Side-chain changes in a minibinder against a HEPN AbiU2-like protein

The target is a HEPN AbiU2-like domain-containing protein from Gammaproteobacteria.

Target sequence: MEEIPVSTLKVFGTQSMLLNEISRCIKFARKMDGLESSADRFVKSSLLKQAIVVWYQVFGSRGEDCHWSQVVGKQNIIKPFSRDSILGSLETDLAEWSSYHEDMKRLRDKFIAHFDMDTEADYFPSMDFALSVTEAYRDWLYALFTEYQKSFPVRAGFFDTDEFNALIEREWEEKT

Starting binder sequence: MQEIAEELVNEFIELAEGMPGERMLVEFVLEYVRKEREYISGMSEDETKQYVFLKIIFYFFFFY

Predicted structure:
Amino acid sequence: MEEIPVSTLKVFGTQSMLLNEISRCIKFARKMDGLESSADRFVKSSLLKQAIVVWYQVFGSRGEDCHWSQVVGKQNIIKPFSRDSILGSLETDLAEWSSYHEDMKRLRDKFIAHFDMDTEADYFPSMDFALSVTEAYRDWLYALFTEYQKSFPVRAGFFDTDEFNALIEREWEEKT
Amino acid sequence: MQEIAEELVNEFIELAEGMPGERMLVEFVLEYVRKEREYISGMSEDETKQYVFLKIIFYFFFFY
């Protein structure tokens, strides 16, 4: 397998971190559904604003440094992620996706200029499309790097969940 | 080679500023890289960078 350039690997690594942030923000905001205090509304609104801003960095404008389209063709290991991958994951057509994408752009633009607690945050659309696209790209990245790691020397236990958990337990036991 | 590996992990620690869950994961990678000193010392510069990226990326996958 061909090596991936370091500059491209840095973008993939940053994207992996951003995808986790998007997912956590959306999932935590969902756990706050139905909470009505002013503080609860502020926290939920803040999570949704963050999710939208970060989502747009990966899935918004092609000019974004971390946009998925910047890097997926800079490897030849698996078939590149594409707009068809997005349409398939959402089970939708281009018109619906384009409309959603424009709505997300408008929301992102609104939130970058303002960090407030106004009541408009209560009508945020369901983030199901945003989360589904995030999961599709995360799954593509996982497939890419699962194949990529096969071209390196011995990795027995390197990505093993048991090895990871043992490392964490040893580090935390040393703190006690 | 060890210095190159740690420098690259530290770049991701800085990128994770404001994301404490992700920052903690990258900090675990730093400790792992320190424990793998002899393994890393036998790598080329390109191998070292790719090893570190793979370690970081798969930690994020485990905590997605």
């Amino acid at each position: 397998m061909e090596e991936i350039p370091v500059s491209t690997l840095k973008v993939f690594g940053t994207q992996s971190m951003l995808l986790n942030e998007i997912s956590r923000c959306i999932k935590f905001a969902r756990k706050m559904d139905g909470l009505e205090s002013s503080a609860d509304r502020f926290v939920k609104s803040s999570l949704l604003k963050q999710a939208i801003v970060v989502w747009y960095q990966v899935f918004g404008s092609r000019g974004e440094d971390c946009h998925w389209s910047q890097v997926v063709g800079k490897q030849n290991i698996i078939k590149p992620f594409s707009r068809d991958s997005i349409l398939g994951s959402l089970e939708t057509d281009l018109a619906e996706w384009s409309s959603y994408h424009e709505d997300m752009k408008r929301l992102r633009d609104k939130f970058i200029a303002h960090f407030d607690m106004d009541t408009e945050a209560d009508y945020f659309p369901s983030m199901d499309f945003a989360l589904s696209v995030t999961e599709a790209y995360r799954d593509w990245l996982y497939a890419l790097f699962t194949e990529y790691q096969k071209s390196f020397p011995v990795r027995a236990g390197f990505f093993d969940t048991d090895e990871f958990n043992a490392l964490i337990e040893r580090e935390w036991e040393e703190k006690t | 080679m060890q210095e190159i590996a740690e420098e690259l992990v530290n770049e991701f620690i800085e990128l994770a500023e404001g994301m404490p869950g992700e920052r903690m994961l990258v900090e675990f990678v730093l400790e792992y890289v320190r424990k793998e000193r002899e393994y890393i010392s036998g790598m080329s510069e390109d191998e070292t960078k790719q090893y570190v990226f793979l370690k970081i990326i798969f930690y994020f996958f485990f905590f997605y």

All structures and outcomes here are computational predictions, judged at the binding interface rather than measured.

Trial 1 changes G to L at position 21, in the binder's second helix, where glycine makes no steady contact with the target. Predicted affinity rises, and this variant becomes the working design. The leucine only brushes the target's R24, so contacts explain little; it may help by favoring a helix more than glycine does.

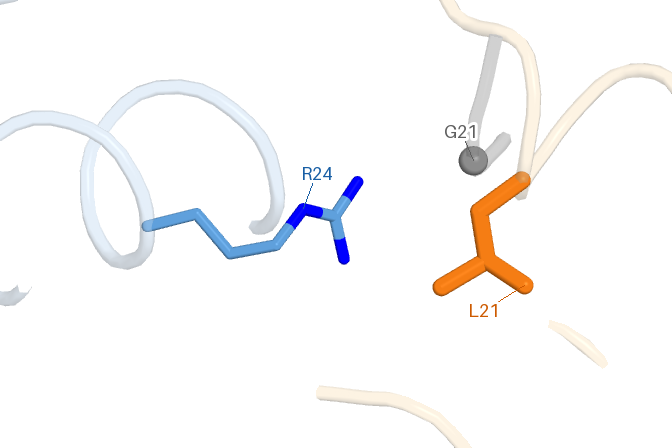
G to L at position 21, with the old residue gray, the new one orange and the target's R24 blue. Each close-up shows one of several predicted models, with close polar atoms joined by dashes; the text follows the consensus of the predictions, so the two can differ.

Trial 2 combines E to F at position 11 with F to W at position 61. In the first helix, E11 forms a salt bridge with the target's K10. In the binder's tail, F61 rests against target residues L141, Y142 and F145 and makes a backbone hydrogen bond to R138. Predicted affinity falls sharply, and both changes are dropped. The variant cannot be placed reliably on the target. Losing the charge pair or crowding the aromatic patch could each be responsible.

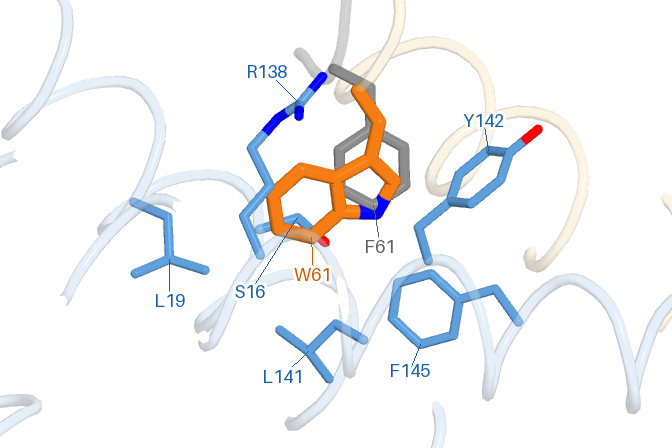
F to W at position 61, with the target's R138, L141, Y142 and F145.

Trial 3 changes Q to I at position 50, in the third helix. The glutamine hydrogen-bonds to the target's Y148 and I4 backbone and touches F152. Predicted binding is reduced, so glutamine stays. Isoleucine meets the target's L9 and F152, but this nonpolar contact apparently cannot make up for the lost hydrogen bonds.

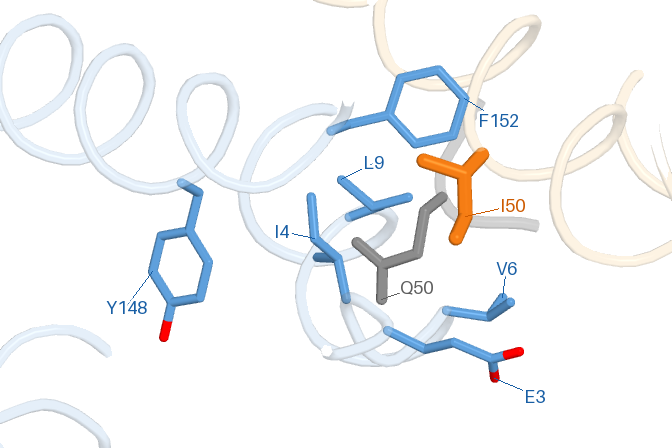
Q to I at position 50, with the target's I4, L9, Y148 and F152.

Trial 4 changes A to L at position 16, where the first helix grazes the target's M17. Predicted affinity decreases greatly, and alanine is retained. No dependable bound arrangement emerges. Possibly the larger side chain has no room, either against the target or between the binder's own helices.

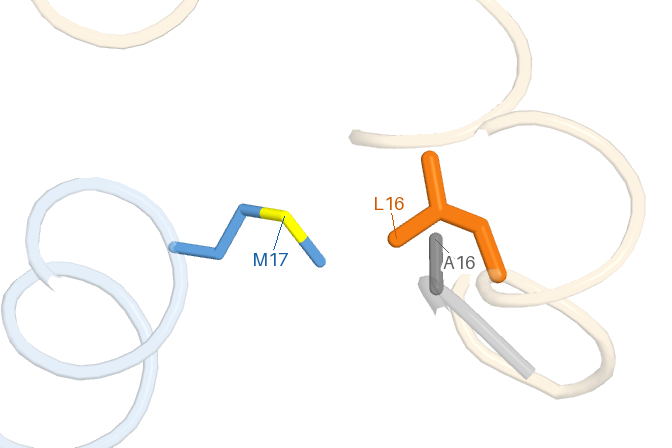
A to L at position 16, beside the target's M17.

Trial 5 changes F to Y at position 28, in the second helix, where the ring lies against the target's L167, I168 and E171. Predicted affinity falls, and the change is set aside. Tyrosine keeps only the L167 contact, and the binder's F53 loses touch with the target's V6 and K10. The added hydroxyl may fit poorly and nudge the binder out of position.

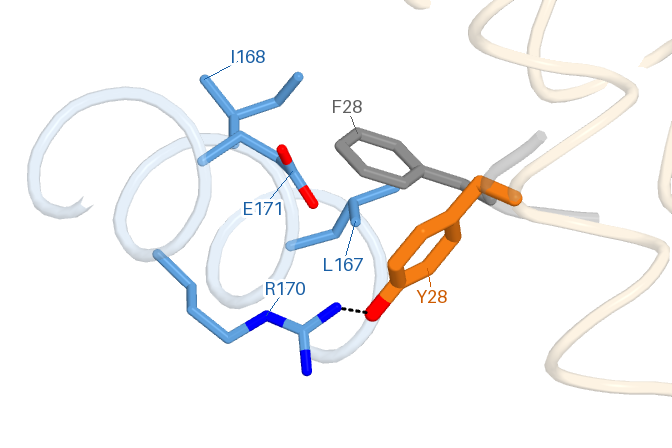
F to Y at position 28, with the target's L167, I168 and E171.

Trial 6 changes F to D at position 53, a third-helix residue that covers the target's V6, L9 and K10. Predicted binding is greatly reduced, so phenylalanine remains. The model finds no convincing placement. Although aspartate might pair with a lysine, it is short and charged, and probably cannot replace a ring on this largely nonpolar surface.

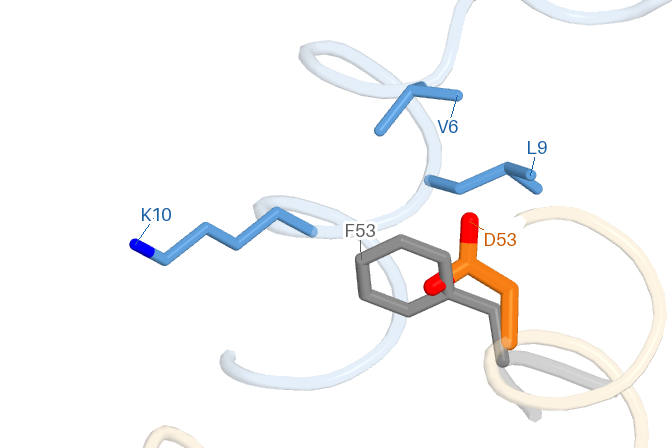
F to D at position 53, overlaid on the earlier design's pose, with the target's V6, L9 and K10.

Trial 7 changes F to Q at position 58, in the third helix, where phenylalanine contacts the target's F145, Q149, G157 and F159. Predicted affinity increases greatly, and Q58 joins the working design. Glutamine keeps only the F145 contact, but the binder's F12 and M19 now reach the target's T14 and L18, respectively. A slimmer, polar side chain beside the target's loop may let the whole binder settle better.

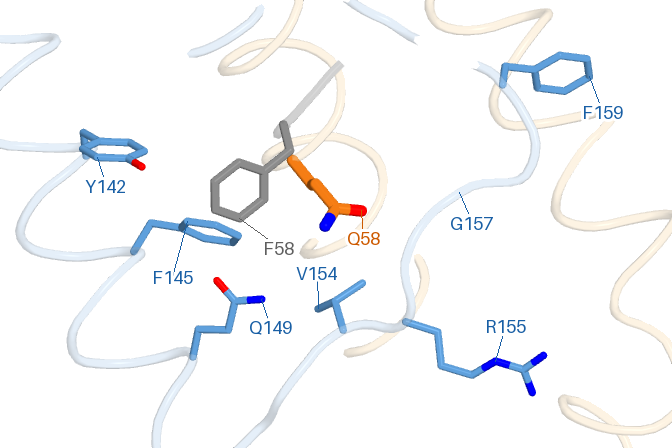
F to Q at position 58, with the target's F145, Q149, R155, G157 and F159.

Trial 8 changes F to V at position 28, whose ring now rests on the target's F164. Predicted binding is essentially unchanged, and the working design keeps phenylalanine. Valine only skims the target's F159, suggesting that the ring contributes little here.

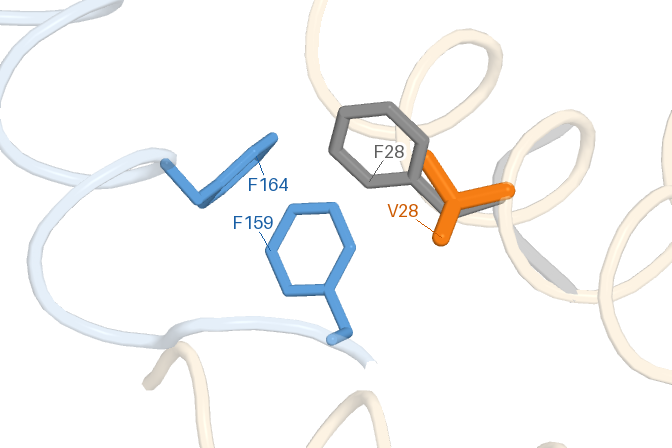
F to V at position 28, with the target's F159 and F164.

Trial 9 pairs K to L at position 35 with I to Y at position 57. K35, in the second helix, has no steady target partner, while I57, in the third, sits against the target's F12, G13 and F145. Predicted affinity falls steeply, and neither change is kept. No reliable complex is predicted. Tyrosine may be too large for the close approach to the target's G13, though the change at 35 could also contribute.

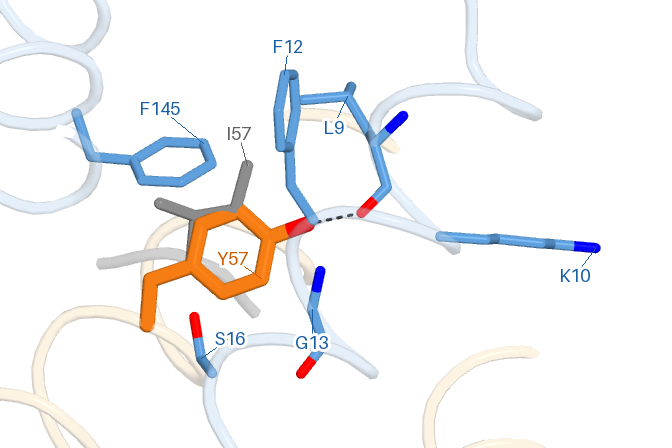
I to Y at position 57, with the target's F12, G13 and F145.

Trial 10 combines Y to D at position 32 with F to G at position 63. Y32, in the second helix, lightly touches the target's loop from G157 to F159. F63, in the tail, contacts the target's F164 and makes a backbone hydrogen bond to R24. Predicted binding is improved, and both changes are carried forward. D32 nestles against the target's G157 and F158 and hydrogen-bonds to the F158 backbone, while the G63 backbone bonds to the target's D162. Removing bulk may allow a closer fit, but the two effects cannot be separated.

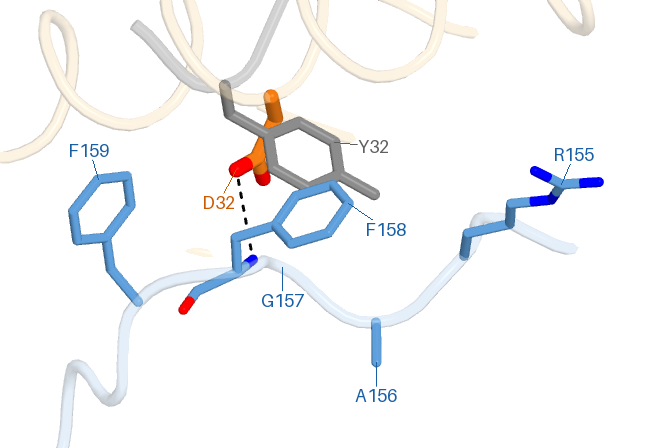
Y to D at position 32, with the target's G157, F158 and F159.

Trial 11 changes F to G at position 28, which now contacts the target's F159 and F164. Predicted affinity holds about level, and the change is not adopted. Glycine hardly reaches F159, but the binder's L25 picks up that contact, perhaps compensating for the missing ring.

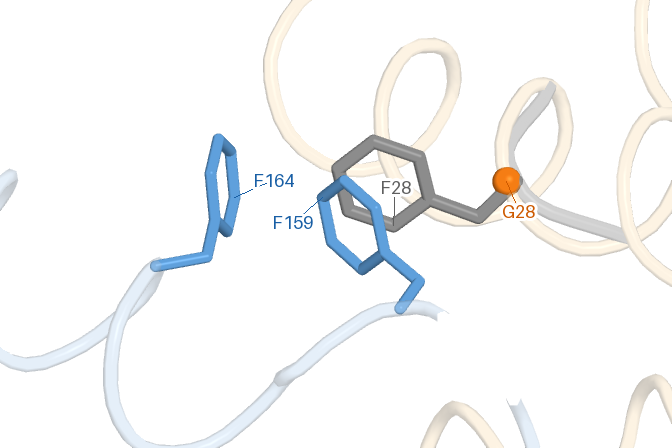
F to G at position 28, with the target's F159 and F164.

Trial 12 makes two changes, L to K at position 54 and F to W at position 62. L54, in the third helix, lies among the target's F145, Y148 and V154; F62, in the tail, touches the target's N20, T161, D162 and N165. Predicted affinity decreases, and both are discarded. Lysine keeps leucine's neighbors and adds a hydrogen bond to the target's F152 backbone, while tryptophan meets the target's T161, F164 and N165. A charge in nonpolar surroundings is a plausible cost, as is the larger ring.

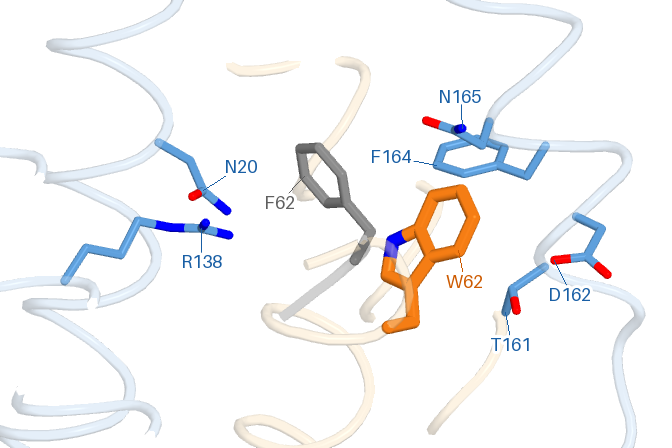
F to W at position 62, with the target's N20, T161, D162, F164 and N165.

Trial 13 changes E to D at position 36, where the second helix meets the target's R155 and F158. Predicted binding stays about the same, so glutamate remains. Aspartate forms a salt bridge with R155 but loses F158, and these effects may cancel.

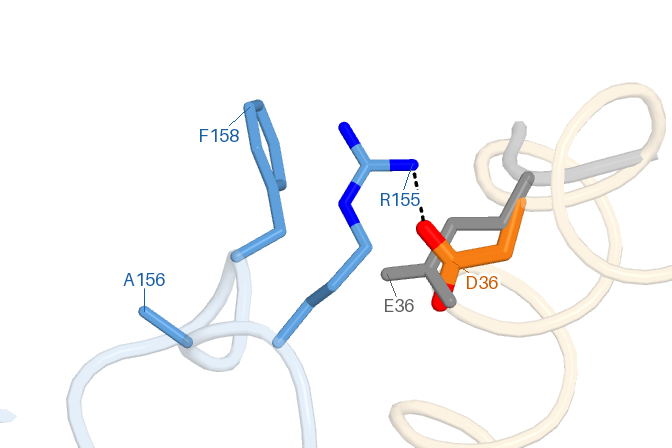
E to D at position 36, with the target's R155, A156 and F158.

Trial 14 combines K to W at position 55 with Q to F at position 58. Both third-helix residues touch the target's V154 and hydrogen-bond to its R155 backbone, and Q58 also contacts its F145. Predicted affinity falls, leaving the working design as it was. W55 lies along the target's V154 to A156 and F58 meets its F145 and A156, but neither bonds to the backbone. Together with trial 7, this suggests that the loop prefers polar partners, although neither change is isolated here.

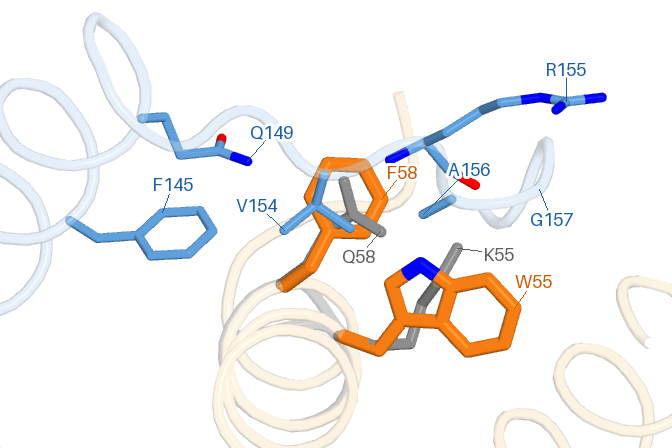
K to W at position 55 and Q to F at position 58, with the target's F145, V154, R155 and A156.

Trial 15 changes E to M at position 22, in the second helix. The glutamate touches the target's M17, hydrogen-bonds to its N20 and E21 backbone, and forms a salt bridge with its R24, but sits near the negative charge of E21. Predicted affinity is about unchanged, and glutamate stays. Methionine lies against the same residues, so relief from repulsion may offset the lost polar bonds.

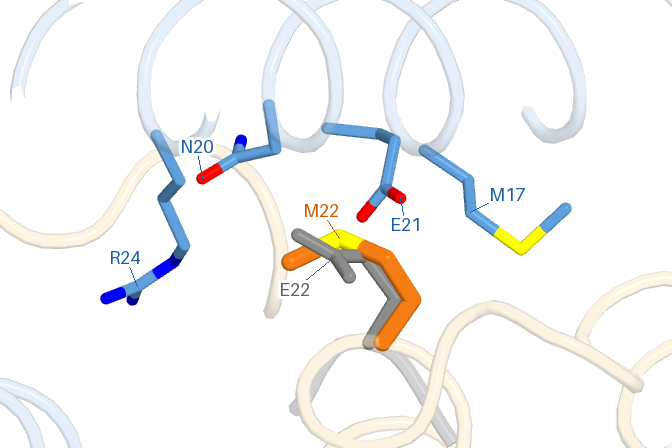
E to M at position 22, with the target's M17, N20, E21 and R24.

Trial 16 changes G to K at position 63, whose backbone hydrogen-bonds to the target's D162. There is no clear shift in predicted binding, and glycine is retained. Lysine preserves that bond, which suggests that glycine's flexibility is not required.

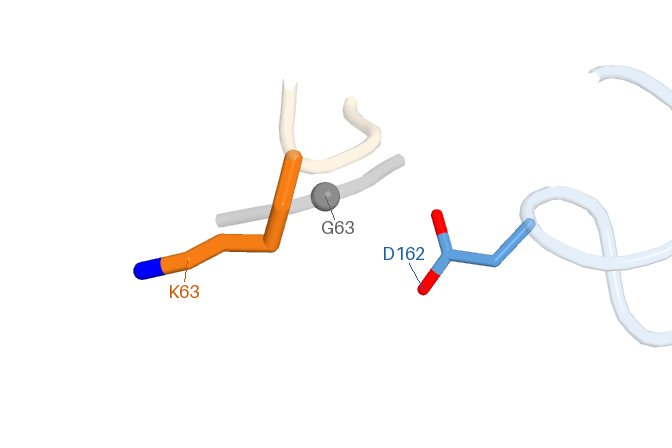
G to K at position 63, beside the target's D162.

Trial 17 changes L to F at position 25, a second-helix residue against the target's T161 and F164. Predicted affinity remains similar, so leucine is kept. The ring has the same partners, and its extra size seems to add little.

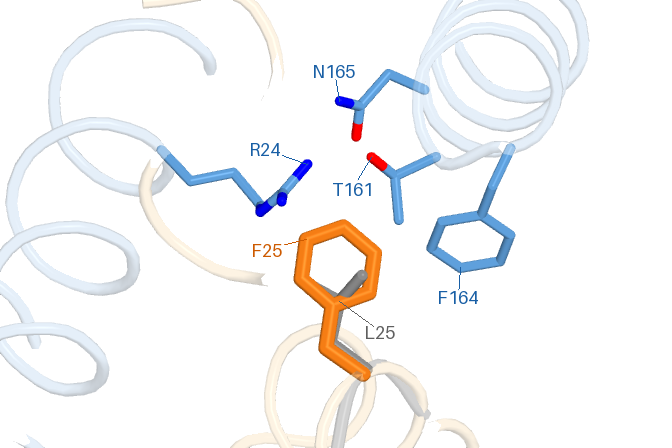
L to F at position 25, with the target's T161 and F164.

Trial 18 changes F to L at position 62, where the tail contacts the target's N20, T161, D162 and N165. Predicted binding is effectively unchanged, and phenylalanine stays. Leucine keeps only T161, so the ring's other contacts, all with polar residues, are probably worth little.

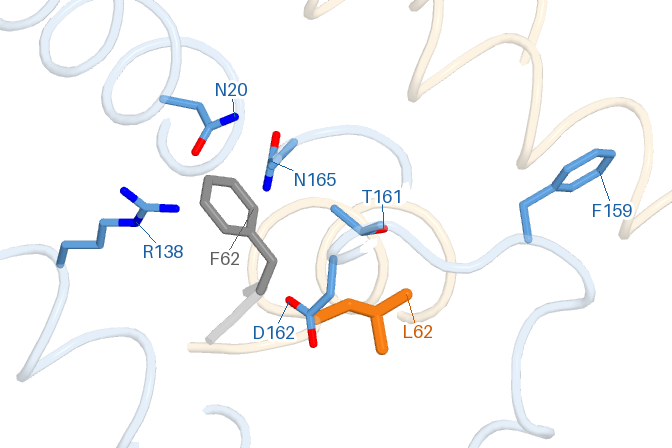
F to L at position 62, with the target's N20, T161, D162 and N165.

The best design overall is the one from trial 10, with predicted affinity far above that of the start. It carries G to L at position 21, Y to D at position 32, F to Q at position 58 and F to G at position 63.

Final binder sequence: MQEIAEELVNEFIELAEGMPLERMLVEFVLEDVRKEREYISGMSEDETKQYVFLKIIQYFFFGY

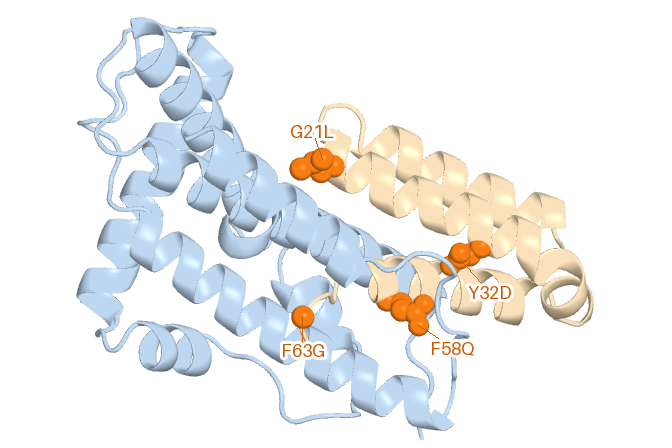
The final complex, with the target pale blue, the binder pale orange and the side chains that differ from the start as orange spheres.

The predictions favor a binder whose third helix and tail present a nonpolar face: F53 against the target's V6, L9 and K10, and L54, I57 and F61 around its F145. They argue against aspartate at binder position 53 and leucine in place of the small alanine at 16. A charge at 54, larger rings at 57 and 61, and loss of the E11 salt bridge also look risky, though that evidence comes from paired changes.

Beside this face, the predictions favor hydrogen-bonding side chains: Q50 toward the target's Y148, and D32, K55 and Q58 toward the backbone of its loop from R155 to F158. The clearest preference is for glutamine over phenylalanine at 58. Leucine is preferred to glycine at binder position 21, while positions 22, 25, 36, 62 and 63 tolerate the single changes tried, and 28 accepts smaller residues although tyrosine is disfavored. Overall, the modelled target prefers snug nonpolar packing on its helices and polar partners along its loop, where extra aromatic bulk is best avoided.